User: How does this starting design, a 90-residue minibinder, sit on its target, a dual specificity phosphatase catalytic domain-containing protein from Adineta?

Target: MGQGMSEVASGVYVTSALVARQSKVLDEFGITHVISIQAKPINPFAHREYLLIPAKDHVSQDLLQFAGQCNDFIHSARLNQGKVLIHW

Starting binder: SEALEEIIEQFEEEAEEILEEVIEDASPRVKRKVRKVFRKLLAQLKRGYRRYAAQGKTEEELEEYRFVILLILRHNLRKGLIEALAEAEQ

A model of the two together, with the target as the first chain:
């Protein structure tokens, strides 16, 4: 199972898709916003904001295409004193 | 703009540091393969940076964006390394 959450910037965390499905873990870290980057995005938990990004072929192109959208989401979350989790 | 070019220059420096970290222990052949991936990816990321900046973003947003694309860069360089190592094993 390993380490669950890495805080990679103030209020921004990176984790695995497996950990991201554990609502209690996300609650412990105070996660309010989630960016889900995978071919089959998870179902959002009701009390959090989600940005769902479908990862298809060529992951680098998919992530590059959505980098601006991801950053806008992170910036908005920070303006509202939120914490963001990113997983892929 | 001059400020944007300084930001992109900082991104390039950080990106090169990540590349060297990722390939530190690789053979010369594997390094060449990953450096080729890096050059293509860096060009794409720089174009994306300029497009993002052209949307009228604040300096804070541009600094945050650099963090996001460095995460993308590291992820894809590690995948490129794994692929290059697998090809060398054939």
């Amino acid at each position: 199972m390993g380490q669950g959450m890495s805080e990679v910037a103030s209020g921004v965390y990176v984790t695995s898709a497996l950990v991201a499905r554990q609502s209690k873990v996300l609650d412990e870290f105070g996660i309010t916003h989630v960016i889900s980057i995978q071919a089959k995005p998870i179902n959002p938990f009701a009390h959090r904001e989600y940005l769902l990004i479908p990862a298809k072929d060529h992951v680098s192109q998919d992530l590059l295409q959505f980098a601006g959208q991801c950053n806008d989401f992170i910036h908005s979350a920070r303006l509202n004193q939120g914490k963001v989790l990113i997983h892929w | 703009s001059e400020a944007l070019e300084e930001i992109i220059e900082q991104f390039e420096e950080e990106a090169e540091e990540i590349l060297e970290e990722v390939i530190e222990d690789a053979s010369p052949r594997v390094k060449r393969k990953v450096r080729k991936v890096f050059r293509k990816l860096l060009a794409q990321l720089k174009r994306g940076y300029r497009r993002y900046a052209a949307q009228g973003k604040t300096e804070e947003e541009l600094e945050e964006y650099r963090f996001v694309i460095l995460l993308i860069l590291r992820h894809n360089l590690r995948k490129g390394l794994i692929e290059a190592l697998a090809e060398a094993e054939q």

Reply: All structures and outcomes here come from computation, not measurement. The binder's second and third helices lie against the target's helical stretch from Leu64 to Arg78, with further contacts to target Val8, Ala9 and Trp88. Each variant is compared with the reference, the best design so far.

User: True or false: Q44E, K57Y, E61Y and I72T together would favor binding.

Reply: False; they are predicted to disfavor it strongly, and no reliable pose emerges. In the reference, binder Lys57 pairs with target Asp72, and binder Ile72 touches target Leu63 and Ala67. Losing that charge and nonpolar bulk may hurt, but no replacement is isolated.

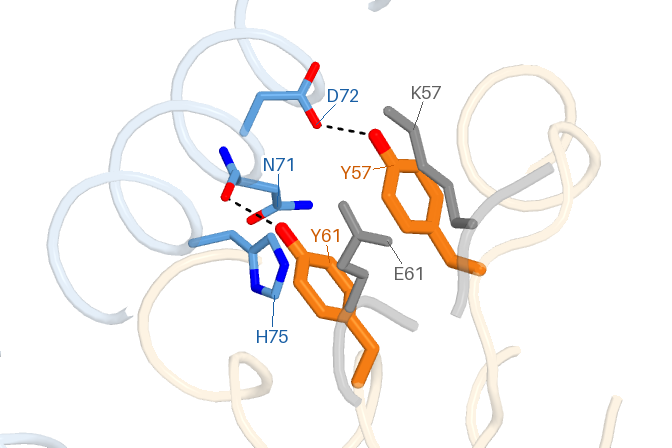
E61Y and K57Y near target Asn71, Asp72 and His75, with old side chains gray, new ones orange and target residues blue. Here and below, any dashes link polar atoms that lie close in one sampled model; the discussion ignores those that don't recur across predictions.

User: How do L45M, G48A and Y65F change affinity?

Reply: They are predicted to raise it, and this variant becomes the reference. Binder Ala48 reaches target Leu64, which glycine did not steadily do, and Met45 keeps its contact there. Binder Phe65 covers target Ala67, Gly68 and Asn71 as tyrosine did. Extra nonpolar contact may help, but the credit is shared.

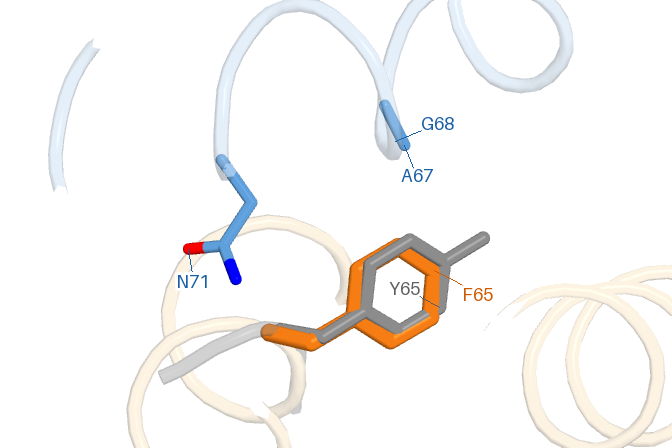
Y65F beside target Ala67, Gly68 and Asn71.

User: Are K57Y, E64Q and F67V likely to strengthen binding?

Reply: No, they probably weaken it greatly, leaving the pose uncertain. They remove the charges that pair with target Asp72 and Arg78, and the ring lying against target Val8, Ala9 and Val12. Any of these could matter.

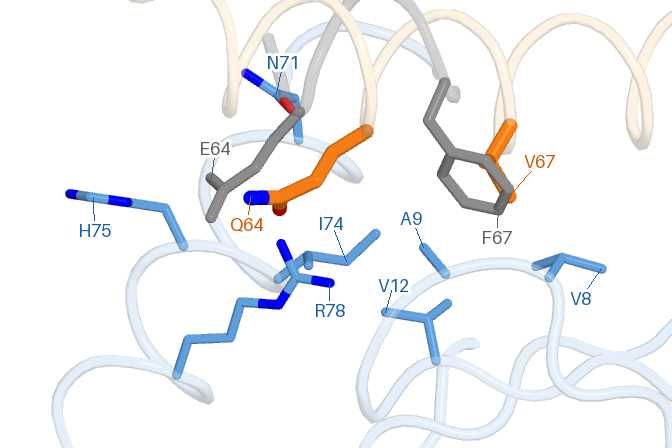
E64Q and F67V with target Val8, Ala9, His75 and Arg78.

User: True or false: E64T would favor binding.

Reply: False; predicted binding is about the same, so the reference stays. Binder Glu64 hydrogen-bonds to target His75 and forms a salt bridge with Arg78. Threonine instead hydrogen-bonds to target Asn71, while binder Glu60 loses touch with target His75. That salt bridge appears dispensable.

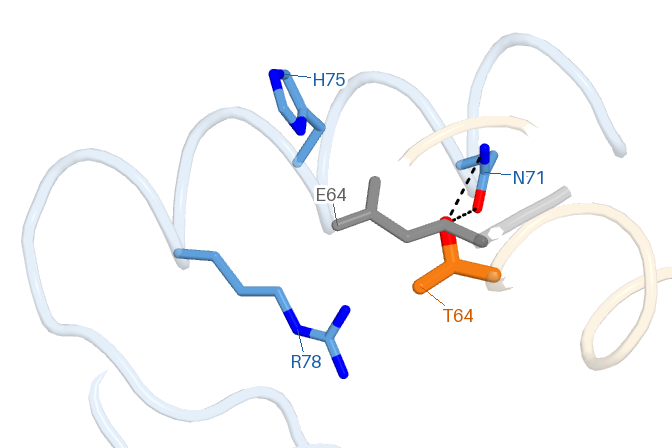
E64T with target Asn71, His75 and Arg78.

User: What do A48Y, F67I and V68K do to affinity?

Reply: They probably lower it sharply, and the binder has no dependable placement. Tyrosine may crowd target Leu64, isoleucine removes the ring beside target Val8, and lysine brings charge toward target Ala67. Their effects cannot be separated.

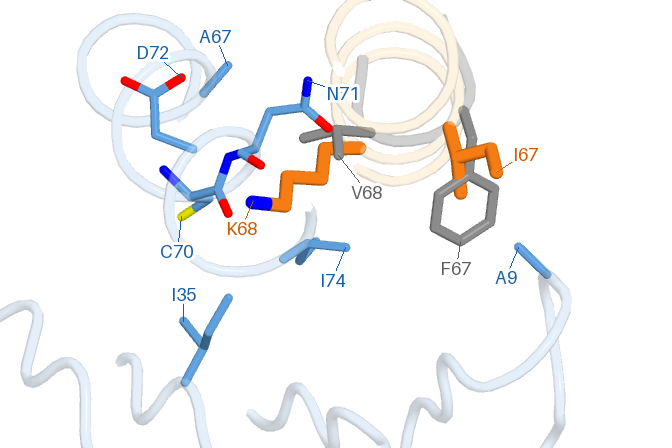
V68K and F67I, laid onto the reference's pose, near target Ala9, Ala67 and Asn71.

User: Should E61Y, F67M, V68L and I69R strengthen binding?

Reply: No, it is predicted to be much weaker, without a trustworthy pose. Binder Ile69 only grazes target Leu64 and Ala67, but arginine there could strand a charge by nonpolar surface. The other three replacements reshape established contacts, so the cause is unresolved.

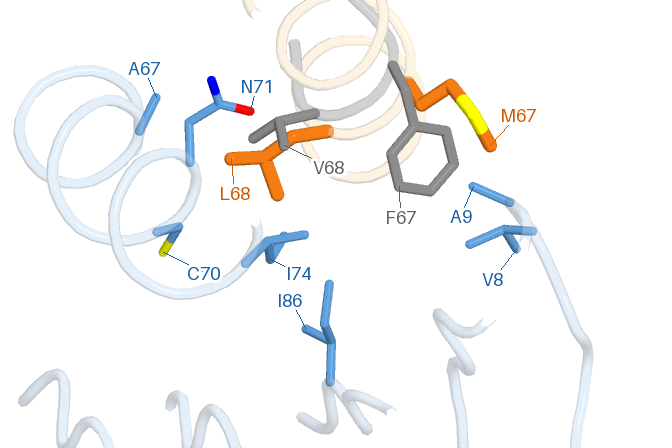
V68L and F67M near target Val8, Ala67, Ile74 and Ile86.

User: True or false: E64W, F65Q and F67L would favor binding.

Reply: False; the prediction is far worse, with no settled pose. The binder gives up rings against target Gly68 and Val8 and gains a bulky one near His75. Lost packing and crowding are both plausible.

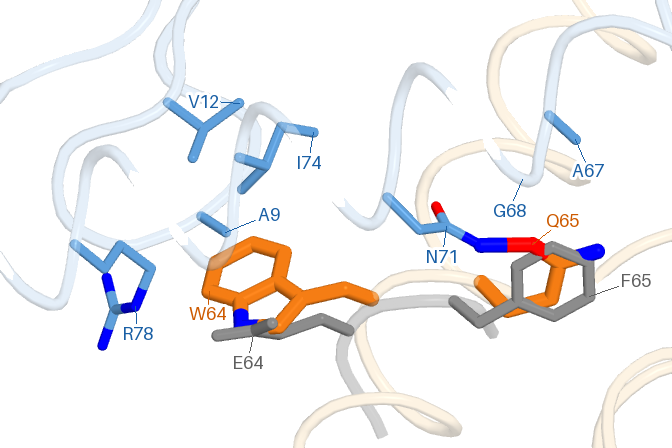
E64W and F65Q near target Ala67, Gly68, Asn71 and Arg78.

User: How does F38Y change affinity?

Reply: It probably leaves it unchanged, and is not kept. Neither ring at this position in the binder's second helix makes steady contact with the target.

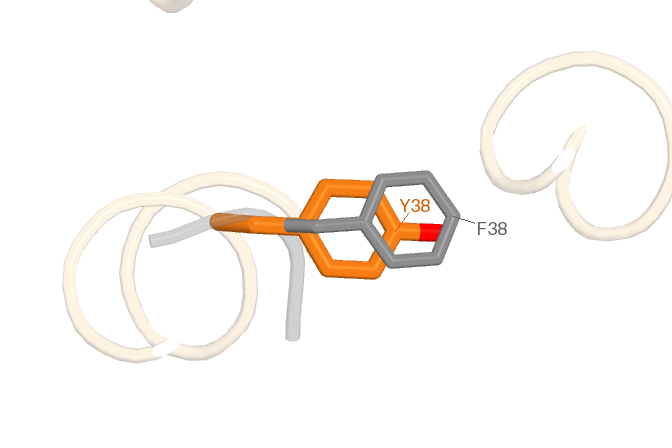
F38Y, with no target residue close enough to draw.

User: Are E64S, V68S and H75W likely to strengthen binding?

Reply: No, they probably weaken it greatly, and the pose is unresolved. Binder His75 touches and hydrogen-bonds to target Trp88, where tryptophan may fit poorly. Serine at binder position 68 also offers target Ala67 less nonpolar surface. Neither explanation is tested alone.

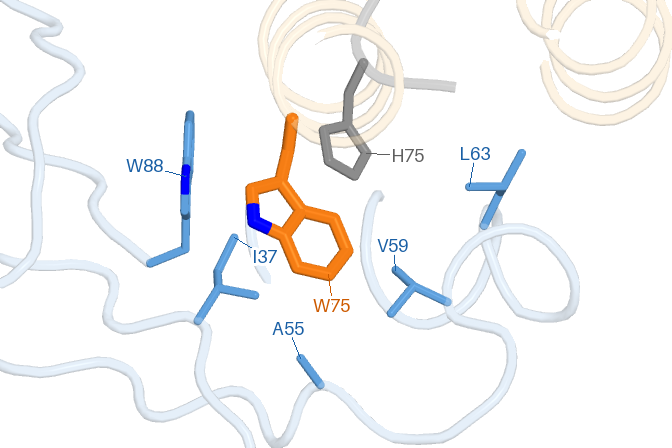
H75W near target Val59, Leu63 and Trp88.

User: True or false: Q44M, Y52K, E61S and F67V would favor binding.

Reply: False; a large loss is predicted, with no credible pose. Binder Tyr52 rests against target Gly68 and hydrogen-bonds to Asn71 and Asp72, an arrangement lysine is unlikely to reproduce. Binder Phe67 is also lost, though always alongside other replacements so far.

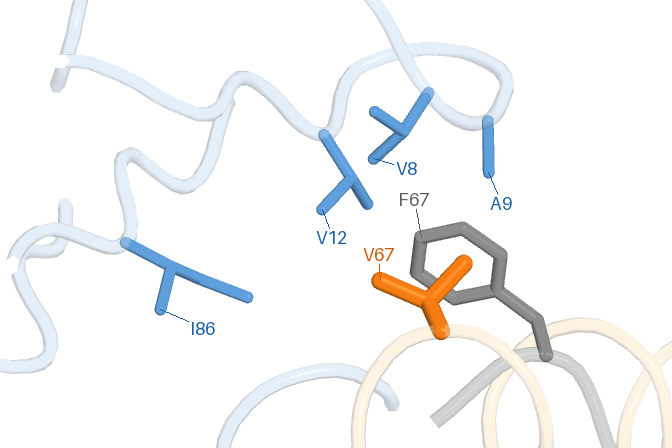
F67V near target Val8, Ala9, Val12 and Ile86.

User: How does F65R alone affect affinity?

Reply: It probably lowers it sharply, leaving no reliable pose. Binder Phe65 covers target Ala67, Gly68 and Asn71. Alanine and glycine expose a shallow patch with no counter-charge, which presumably suits a nonpolar side chain better than arginine.

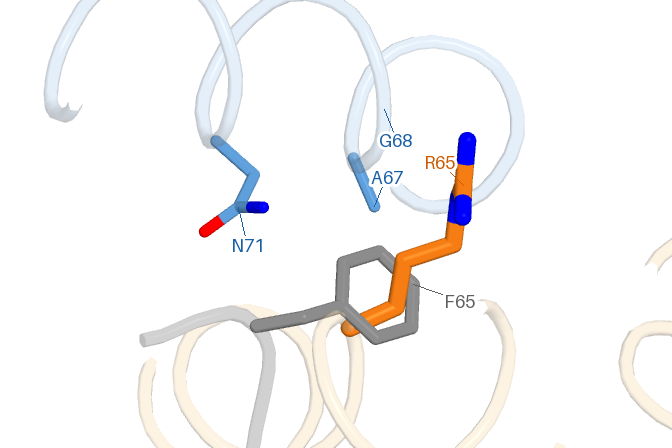
F65R beside target Ala67, Gly68 and Asn71.

User: Are F38Y, V68F, N76S and I82V likely to strengthen binding?

Reply: Yes, likely, and all four enter the reference. Binder Val68 touched target Ala67 and Asn71; phenylalanine keeps Ala67 and reaches Cys70, Ile74 and Ile86. Filling that hydrophobic patch is a plausible, unisolated explanation.

Binder Ser76 brushes target Val59 and Leu63, while Tyr38 and Val82 make no steady contact. Elsewhere, binder Val37 gains target Val59, binder Gln44 settles against target Asp62 and Leu64, and binder Leu71 leaves target Val14.

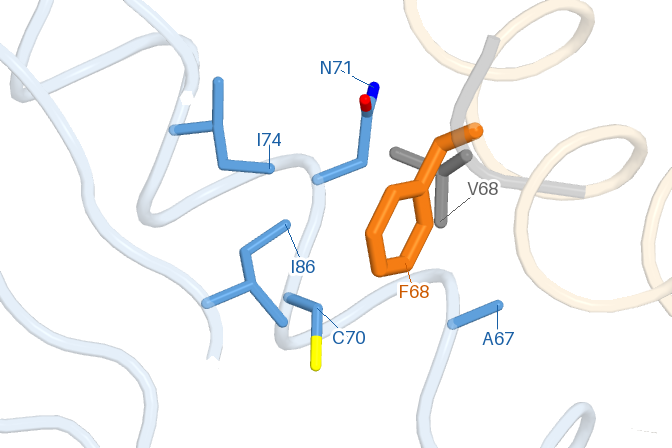
V68F with target Ala67, Cys70, Ile74 and Ile86.

User: True or false: E61V, I72R, S76A and K79N would favor binding.

Reply: False; they are predicted to disfavor it strongly. Binder Ile72 touches target Leu63, Leu64, Ala67 and Trp88, whereas arginine keeps only Leu63. Binder Asn79 loses lysine's salt bridge to target Asp57. These losses may outweigh new contacts, such as binder Ala76 against target Val59. Binder Val61 retains the backbone hydrogen bond to target Asn71.

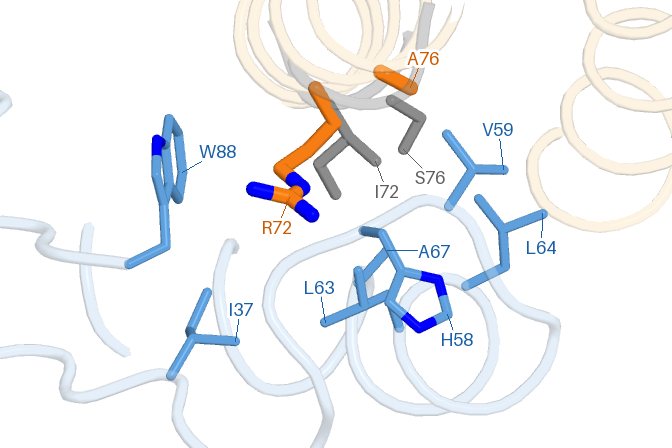
I72R and S76A near target Val59, Leu63, Leu64 and Trp88.

User: How do Q44R, M45W and E61T change affinity?

Reply: They probably lower it greatly. Binder Arg44 gains a salt bridge with target Asp62 but leaves Leu64, which binder Trp45 still touches. Binder Thr61 hydrogen-bonds to target His75. Meanwhile, binder Val37 and Ile72 lose target Val59 and Trp88, respectively. The new polar bonds may not repay the lost packing.

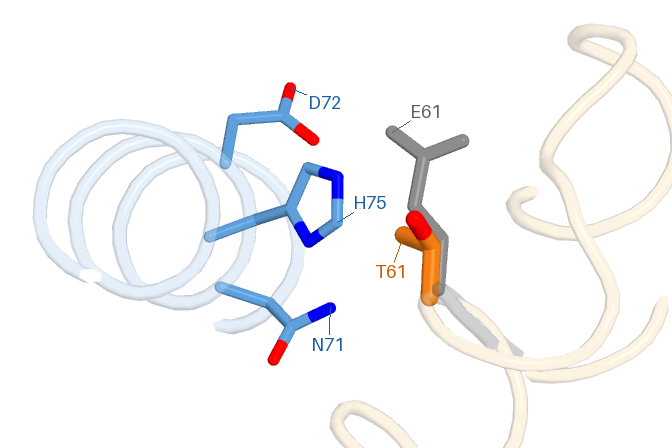
E61T with target Asn71, Asp72 and His75.

User: Is F11L likely to strengthen binding?

Reply: Yes, likely, and it joins the reference. This position in the binder's first helix has no steady target contact before or after, so contacts do not explain the gain.

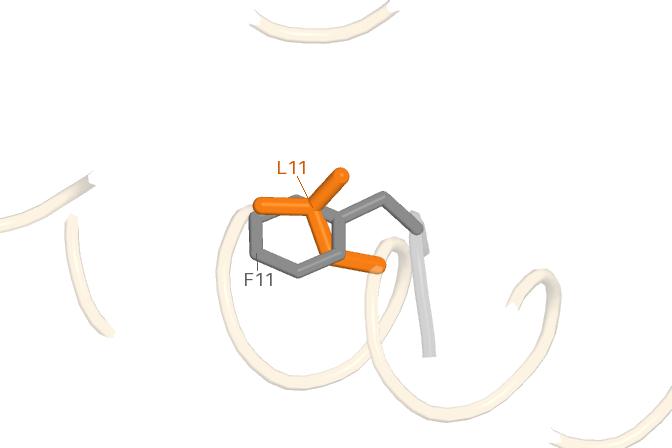
F11L, with no target residue near enough to show.

User: True or false: F65M would favor binding.

Reply: False; binding is predicted to stay about level, and phenylalanine remains. Methionine covers the same target Ala67, Gly68 and Asn71, although binder Met45 loses target Leu64. A sizeable nonpolar side chain apparently suffices without a ring.

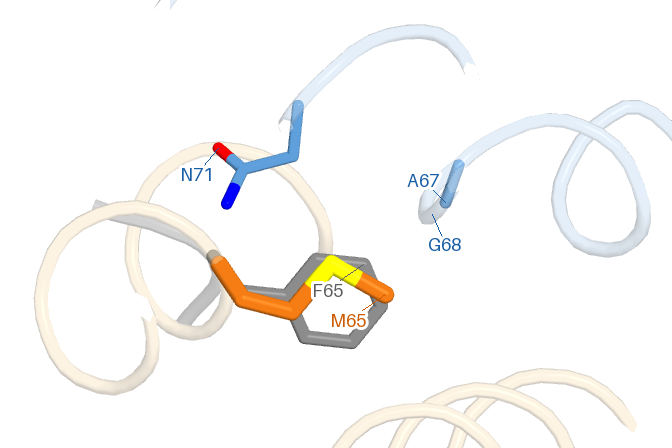
F65M against target Ala67, Gly68 and Asn71.

User: What do M45L, F65N and L71I do to affinity?

Reply: They probably reduce it greatly, and the pose shifts. Binder Asn65 keeps only target Ala67, Leu45 moves from target Leu64 to Val59, and Ile71 retains target Val8 and Trp88. Binder Gln44 loses target Asp62 and Leu64. Small, polar asparagine may cover its patch poorly, but it is not tested alone.

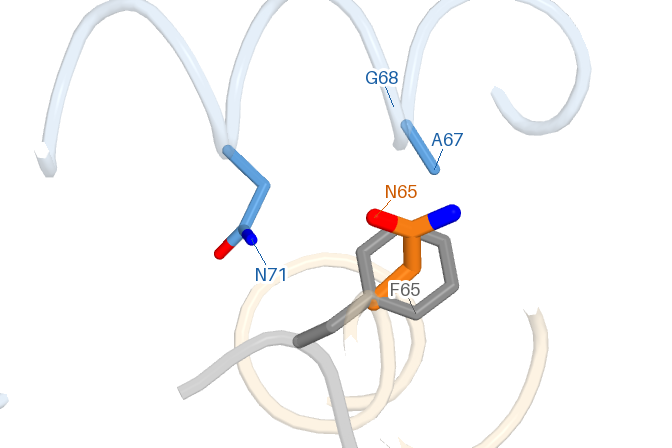
F65N near target Ala67, Gly68 and Asn71.

User: Which design comes out best?

Reply: The one carrying F11L, F38Y, L45M, G48A, Y65F, V68F, N76S and I82V. It is predicted to bind far better than the start, with a confidently modelled interface.

Final binder: SEALEEIIEQLEEEAEEILEEVIEDASPRVKRKVRKVYRKLLAQMKRAYRRYAAQGKTEEELEEFRFFILLILRHSLRKGLVEALAEAEQ

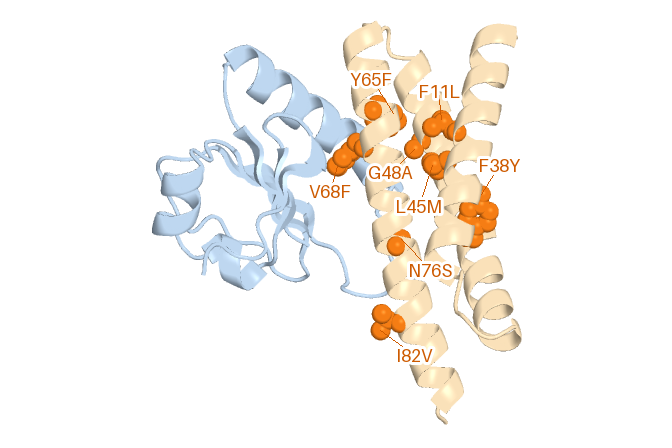
The final complex, with the target pale blue, the binder pale orange and side chains that differ from the start as orange spheres.

User: What does this target want from a binder?

Reply: The predictions favor a nonpolar core on the binder's third helix. Position 65 suits phenylalanine or methionine over target Ala67 and Gly68. The best design places binder Phe68 against target Cys70, Ile74 and Ile86, Ile72 against target Leu63, Leu64 and Trp88, and Phe67 against target Val8 and Ala9, though none is tested alone.

Around that core, binder Gln44 and Met45 cover target Leu64, Tyr52 hydrogen-bonds to target Asn71 and Asp72, and His75 to target Trp88. Binder Lys57 and Lys79 pair with target Asp72 and Asp57, while binder position 64 tolerates threonine in place of its salt bridge.

The predictions most clearly disfavor arginine at binder position 65. On weaker evidence from combined replacements, they also favor keeping Phe67, avoiding charged or small polar side chains at 65, 68 and 72, and preserving packing over adding salt bridges at the edge.